Nanobody mutations against a DUF4926 domain-containing protein

The starting design is a nanobody that sits across the strands and neighboring loops of a DUF4926 domain-containing protein, gripping mainly through CDR2 and CDR3. Every structure and effect described here is a computed prediction rather than a measurement.

Target sequence: MQTKFKRGQKVKLLVNPDPEYIEYHEEVSDNPSEIKEIKKGSIGEINIILPNGQYHVEFHDKDGNAIAYVPMAEESLEAAE

Starting nanobody: QVQLVESVGGLVQPGDSLRLSCAASGPTFLIKSSAWFRQVPGKEREFVSHIFRRGYAVYADSVEGRFTISRDSAKRTVYLQMNTLAPEDTAAYYCAARLSYPRGILGPSDYDSWGQGTLVTVSS

Backbone model:
Amino acid sequence: MQTKFKRGQKVKLLVNPDPEYIEYHEEVSDNPSEIKEIKKGSIGEINIILPNGQYHVEFHDKDGNAIAYVPMAEESLEAAE
Amino acid sequence: QVQLVESVGGLVQPGDSLRLSCAASGPTFLIKSSAWFRQVPGKEREFVSHIFRRGYAVYADSVEGRFTISRDSAKRTVYLQMNTLAPEDTAAYYCAARLSYPRGILGPSDYDSWGQGTLVTVSS
Repeated sequence: MQTKFKRGQKVKLLVNPDPEYIEYHEEVSDNPSEIKEIKKGSIGEINIILPNGQYHVEFHDKDGNAIAYVPMAEESLEAAE
Repeated sequence: QVQLVESVGGLVQPGDSLRLSCAASGPTFLIKSSAWFRQVPGKEREFVSHIFRRGYAVYADSVEGRFTISRDSAKRTVYLQMNTLAPEDTAAYYCAARLSYPRGILGPSDYDSWGQGTLVTVSS
């Protein structure tokens, strides 16, 4: 299957994600006030290539720890590097 | 341990519908996501559908538009509604659960817990 983005590729969100489908990693719930907001302009990394032009995008905190995952349509993403 | 039990499948005619259920028991709060796979004898298990913890669903191209995965969290049950069944859908159907954050969803090795499988036969 030919896809626009590959696993591990950095991408920027072109729209705010659907907050209903954001999956926060369990460790981040210990300090919710320190959770980085995931919004239009946020940089993430392709975690899973999903069927039908969708992607599971992984986000990290400033220390490099995974904090959240969100499904995004291909057209809602652009390459960040 | 998380245990998964599929409903009884069945023998149906082409064009029929059938709904499978997968009841989870044990520490079900550990489940991060769920899926359905199917297997035809002599072939490897094939991805059918996946539902993420927050309810986002994805489907194999061969079933999209005909099958729907859903979840009733109160009943700890995942469903697969199969519409417009064809002989090519004949298989043993398995539900699966992932207990860690997914790094893949399409392969059987991506899942931690499995049901015993249930046979669906669509006559030709």

Numbering runs sequentially along each chain. Binder Phe52, Val58, Pro102, Ile105 and Leu106 cover a hydrophobic strip formed by target Ile48, Leu50 and Pro51. Binder Arg54 and Tyr56 rest against target Tyr21, while binder Lys32 and Tyr101 engage target Glu26. Each trial mutates the template, meaning the best design so far, and is compared with it.

The first trial combines leucine 30 to serine, arginine 53 to lysine and leucine 106 to glutamate, and is a keeper, predicted to bind better. In CDR2, Arg53 only grazes the target, whereas Lys53 forms a salt bridge with target Glu26 and a backbone hydrogen bond to target Glu23. Position 30 makes no lasting contact either way, and position 106 stays against target Pro51. The added charge pair is a plausible cause, but no mutation is tested alone. All three enter the template.

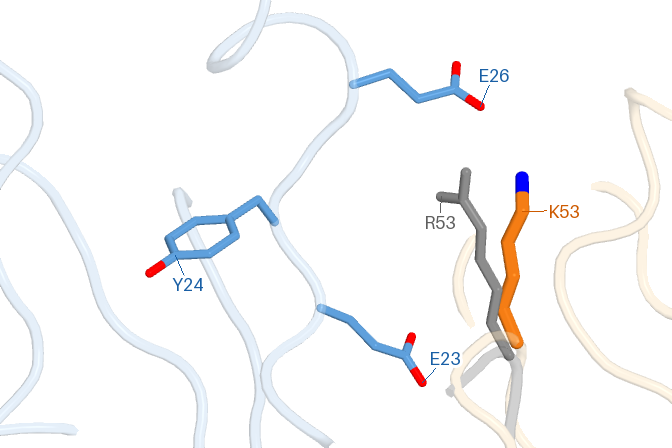
Arginine 53 to lysine beside target Glu23, Tyr24 and Glu26, with the old side chain gray, the new one orange and target residues blue. These views use one predicted model apiece and draw its polar contacts as dashes; the text counts only contacts that most of the models share.

Phenylalanine 52 to tryptophan, tyrosine 56 to arginine and tyrosine 101 to aspartate give a much looser predicted binder. In the template, these aromatics cover target Leu50 and His56, Tyr21 and Pro71, and Tyr69, respectively. The variant cannot be placed reliably, and no single mutation can be blamed.

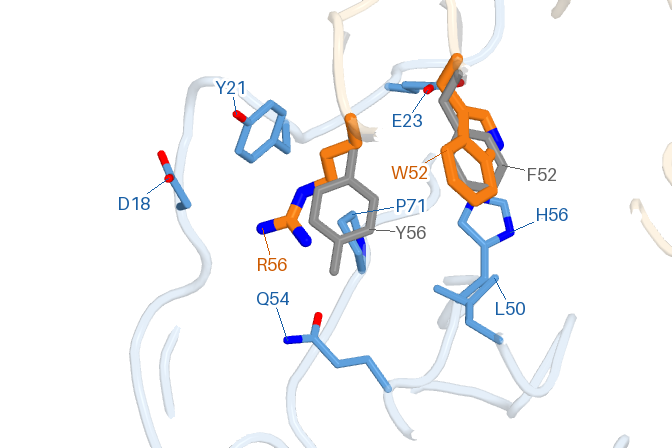
Tyrosine 56 to arginine and phenylalanine 52 to tryptophan, overlaid on the template's pose near target Tyr21, Leu50, His56 and Pro71.

In a word, the prediction for arginine 98 to threonine is better. Neither side chain at this CDR3 position holds a contact with the target, so the effect is presumably indirect. Further along the loop, Pro102 now meets target Ile48, and Ile105 shifts from target Pro51 to Leu50. Thr98 joins the template.

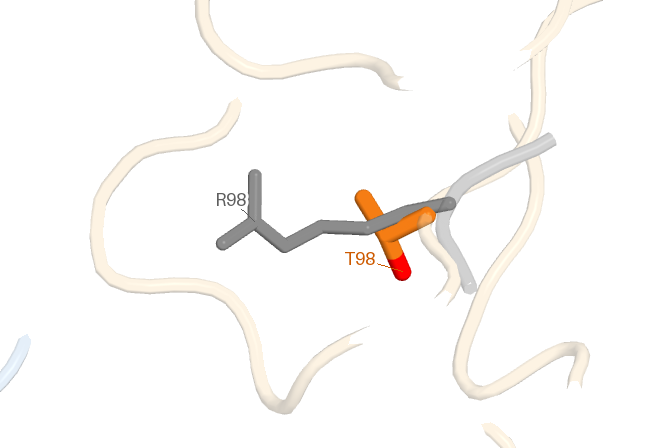
Arginine 98 to threonine, with no target residue close enough to draw.

With phenylalanine 52 to asparagine, tyrosine 56 to methionine and tyrosine 101 to leucine, estimated affinity is far below the template's. No dependable pose emerges. The replacements lack the flat rings, and also the hydroxyls that let the tyrosines bond to target Gln54 and the Glu26 backbone.

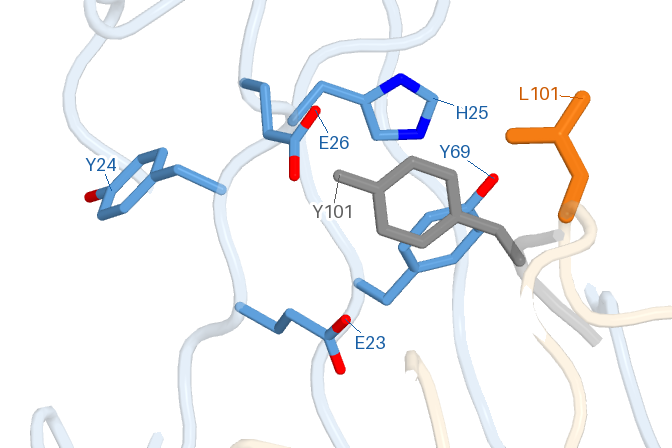
Tyrosine 101 to leucine, overlaid on the template's pose near target Glu23, His25, Glu26 and Tyr69.

The isoleucine 105 to glutamine variant is a drop, predicted to bind far worse. Ile105 lies against target Ile48 and Leu50, while Gln105 only brushes target Arg7, and both salt bridges to target Glu26 disappear. A polar amide probably cannot hold CDR3 on the hydrophobic strip.

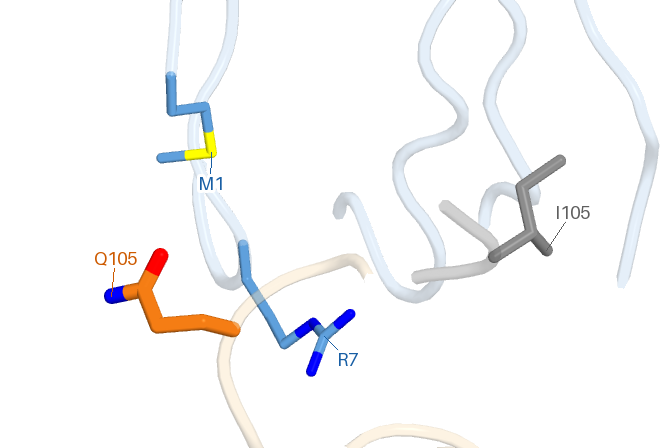
Isoleucine 105 to glutamine near target Met1 and Arg7, with the old binder overlaid on the new pose.

Isoleucine 105 to leucine yields a looser binder in the model. Leucine still touches target Ile48 and Leu50, so the contacts do not explain the loss. Isoleucine's branch near the backbone may fit the site more closely.

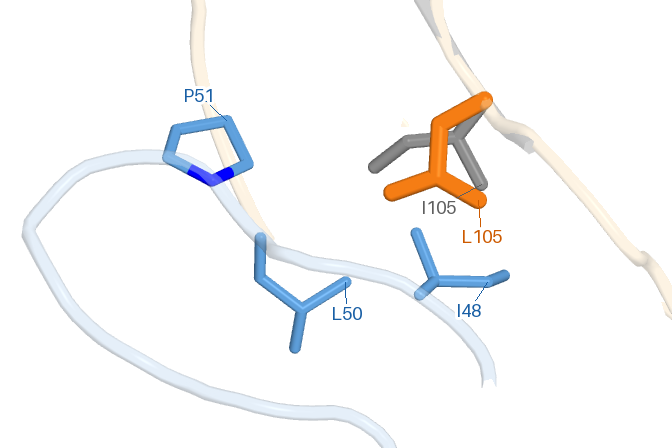
Isoleucine 105 to leucine beside target Ile48, Leu50 and Pro51.

For phenylalanine 52 to tyrosine, tyrosine 56 to serine and tyrosine 101 to threonine, the computed verdict is far worse. The pose becomes uncertain. Serine and threonine keep a hydroxyl but are probably too short to replace the rings on target Tyr21 and Tyr69, although the mutation at 52 could also be responsible.

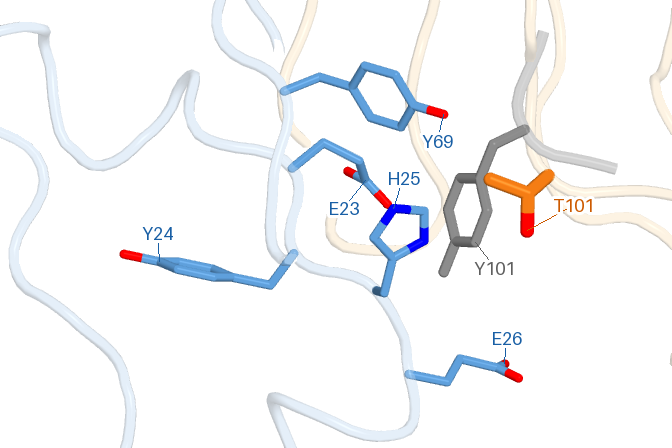
Tyrosine 101 to threonine near target Glu23, His25, Glu26 and Tyr69.

The glutamate 106 to valine variant has a much lower estimated affinity. Glu106 sits at the edge of the interface, whereas Val106 contacts target Leu50 and pairs its backbone with that of target Ile49. Meanwhile, both salt bridges to target Glu26 break, and binder Arg103 presses against the like-charged target Arg7. The local gain seems to pull the binder out of position.

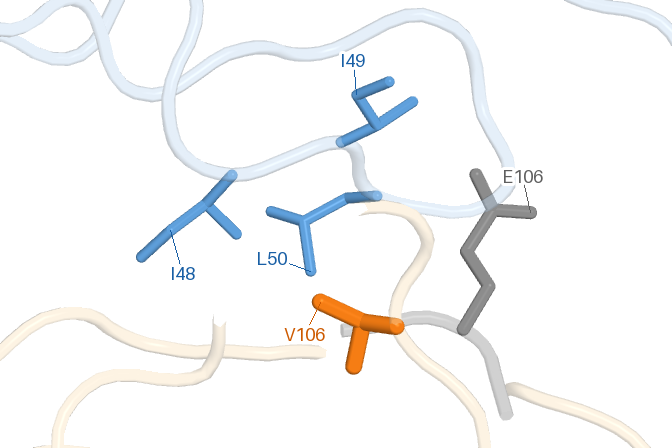
Glutamate 106 to valine near target Ile48, Ile49 and Leu50, with the old binder overlaid on the new pose.

Tyrosine 59 to proline brings no predicted gain or loss. This CDR2 tyrosine merely skims target Pro51 and Asn52, and proline makes no lasting contact, which suggests a peripheral position. The template keeps Tyr59.

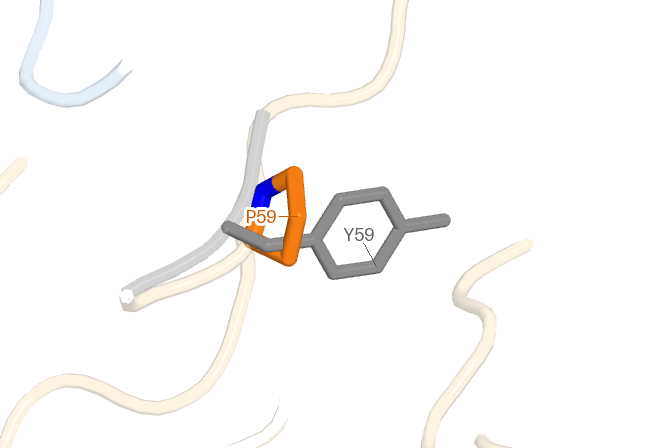
Tyrosine 59 to proline, with no target residue close enough to draw.

Tyrosine 101 to phenylalanine produces a looser predicted binder. The ring still lies on target Glu23 and Tyr69, but loses its contact with target His25 and its hydrogen bond to the target's Glu26 backbone. Since only the hydroxyl is removed, that group appears to help anchor the ring.

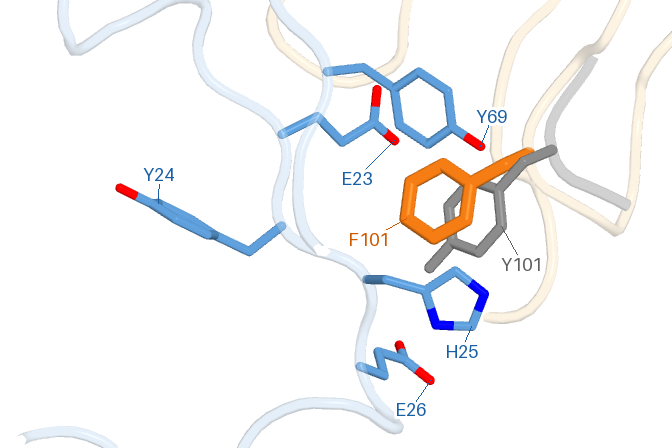
Tyrosine 101 to phenylalanine beside target Glu23, His25, Glu26 and Tyr69.

Arginine 54 to lysine, tyrosine 101 to aspartate and glycine 104 to tyrosine come out far worse in the prediction. There is no trustworthy pose to inspect. Aspartate would bring negative charge toward target Glu23 and Glu26, and a ring at 104 might crowd target Ile48, but these effects cannot be separated.

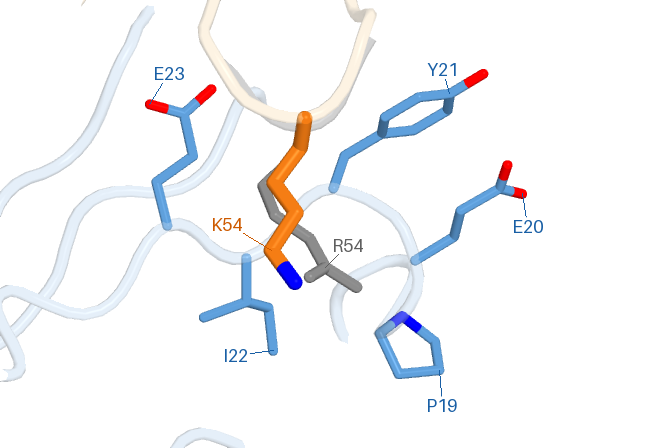
Arginine 54 to lysine beside the target stretch from Pro19 to Glu23.

Estimated affinity with lysine 53 to histidine, tyrosine 101 to arginine and glycine 104 to tyrosine is far lower than the template's. The model again settles on no clear placement. Both the Lys53 charge and the Tyr101 hydroxyl that engage target Glu26 are gone, and a positive residue at 101 does not rescue this combination.

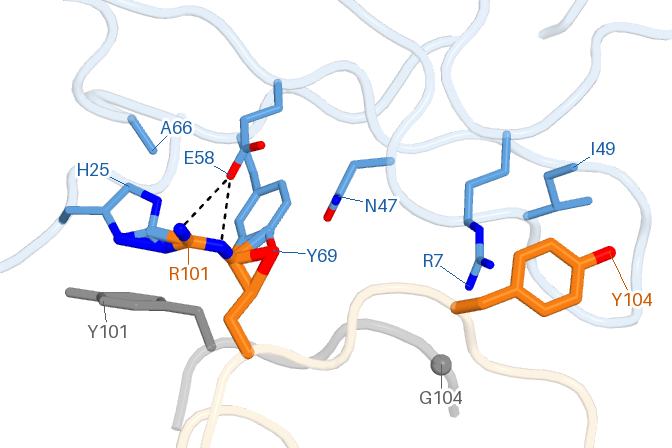
Tyrosine 101 to arginine and glycine 104 to tyrosine near target Arg7, His25, Asn47 and Tyr69.

The arginine 54 to asparagine variant is a drop, expected to bind worse. Arg54 bonds to the target's Glu20 backbone and leans on target Tyr21 and Glu23. Asn54 makes hydrogen bonds with the latter two but stops packing against Tyr21, suggesting that polar contacts do not make up for that packing.

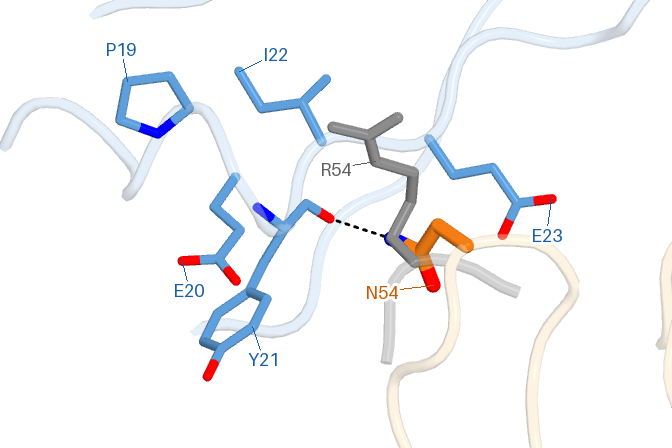
Arginine 54 to asparagine beside target Glu20, Tyr21 and Glu23.

Phenylalanine 52 to tyrosine, on its own, gives a much looser predicted binder. Phe52 nestles against target Leu50 and His56, while the variant has no reliable pose. The added hydroxyl probably finds neither room nor a partner there. This mutation could by itself account for the result of the earlier combination containing it.

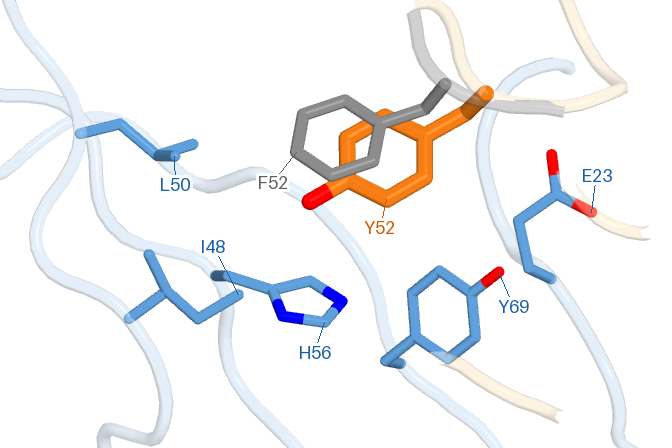
Phenylalanine 52 to tyrosine near target Ile48, Leu50, His56 and Tyr69.

The one-word prediction for arginine 54 to threonine is better. Threonine gives up the hydrogen bond to the target's Glu20 backbone but, unlike asparagine, still packs against both target Tyr21 and Glu23. A compact, branched side chain may supply that packing without the cost of ordering a flexible arginine. Thr54 enters the template.

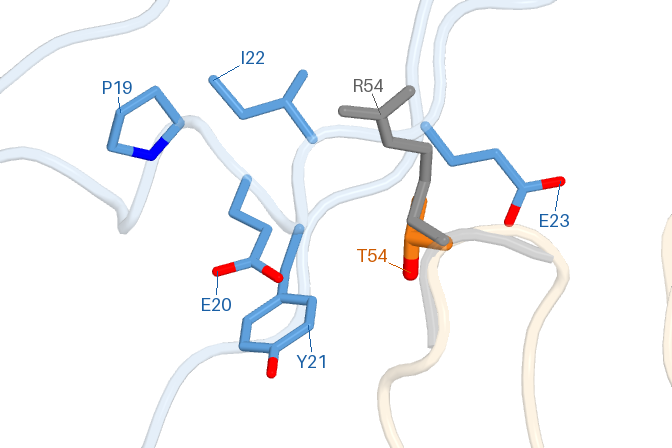
Arginine 54 to threonine beside target Glu20, Tyr21 and Glu23.

With phenylalanine 52 to tryptophan, tyrosine 59 to serine and tyrosine 101 to phenylalanine, estimated affinity is lower than the template's. Trp52 keeps the contacts with target Leu50 and His56, so a larger ring can be accommodated, and Ser59 stays peripheral. Phe101 again lacks the bond to the target's Glu26 backbone, which may explain the loss given its earlier result alone.

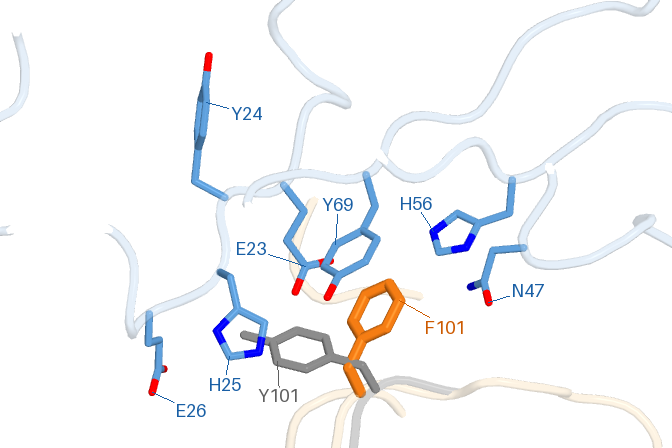
Tyrosine 101 to phenylalanine near target His25, Glu26, His56 and Tyr69.

The lysine 32 to serine variant is a drop, modelled as binding far worse. Short, neutral serine cannot replace this CDR1 salt bridge to target Glu26. Binder Tyr101 also moves from target His25 and Glu26 toward Ile48 and His56, and binder Pro102 loses its backbone bond to target Asn47. The charge pair therefore seems to help position CDR3.

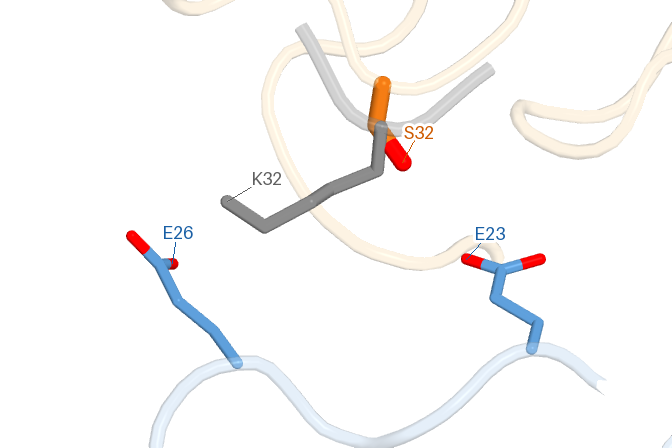
Lysine 32 to serine near target Glu23 and Glu26.

Lysine 32 to methionine, tyrosine 56 to leucine and arginine 103 to aspartate give a far looser predicted binder. No convincing pose remains. Aspartate might be expected to relieve repulsion from target Arg7, but the variant also lacks the Lys32 charge and the Tyr56 ring, so any benefit is hidden.

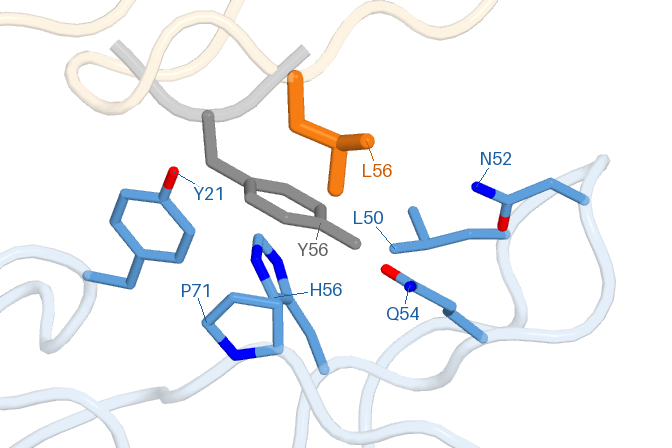
Tyrosine 56 to leucine near target Tyr21, Gln54 and Pro71.

The best design overall carries leucine 30 to serine, arginine 53 to lysine, arginine 54 to threonine, arginine 98 to threonine and leucine 106 to glutamate. It has a confidently modelled interface and is predicted to bind far better than the start.

Final nanobody: QVQLVESVGGLVQPGDSLRLSCAASGPTFSIKSSAWFRQVPGKEREFVSHIFKTGYAVYADSVEGRFTISRDSAKRTVYLQMNTLAPEDTAAYYCAATLSYPRGIEGPSDYDSWGQGTLVTVSS

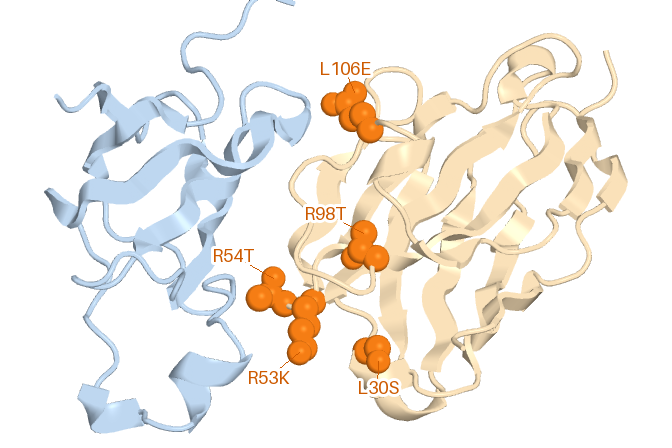
The final complex, with the target pale blue, the binder pale orange and the mutated side chains as orange spheres.

The predictions favor a binder that meets target Glu26 with positive charge, from Lys32 and probably Lys53, and bonds to its backbone through the Tyr101 hydroxyl. On the target's hydrophobic strip, they favor phenylalanine at binder position 52 and isoleucine at 105. Against target Tyr21 they prefer a compact threonine at 54, beside Tyr56, which is only ever replaced in combinations. Away from the contacts, threonine is preferred to arginine at 98, and position 59 appears tolerant.

The predictions argue against tyrosine at 52, glutamine or even leucine at 105, asparagine at 54, valine at 106 and replacing several interface aromatics at once. They also disfavor new contacts that come at the cost of the binder's hold on target Glu26.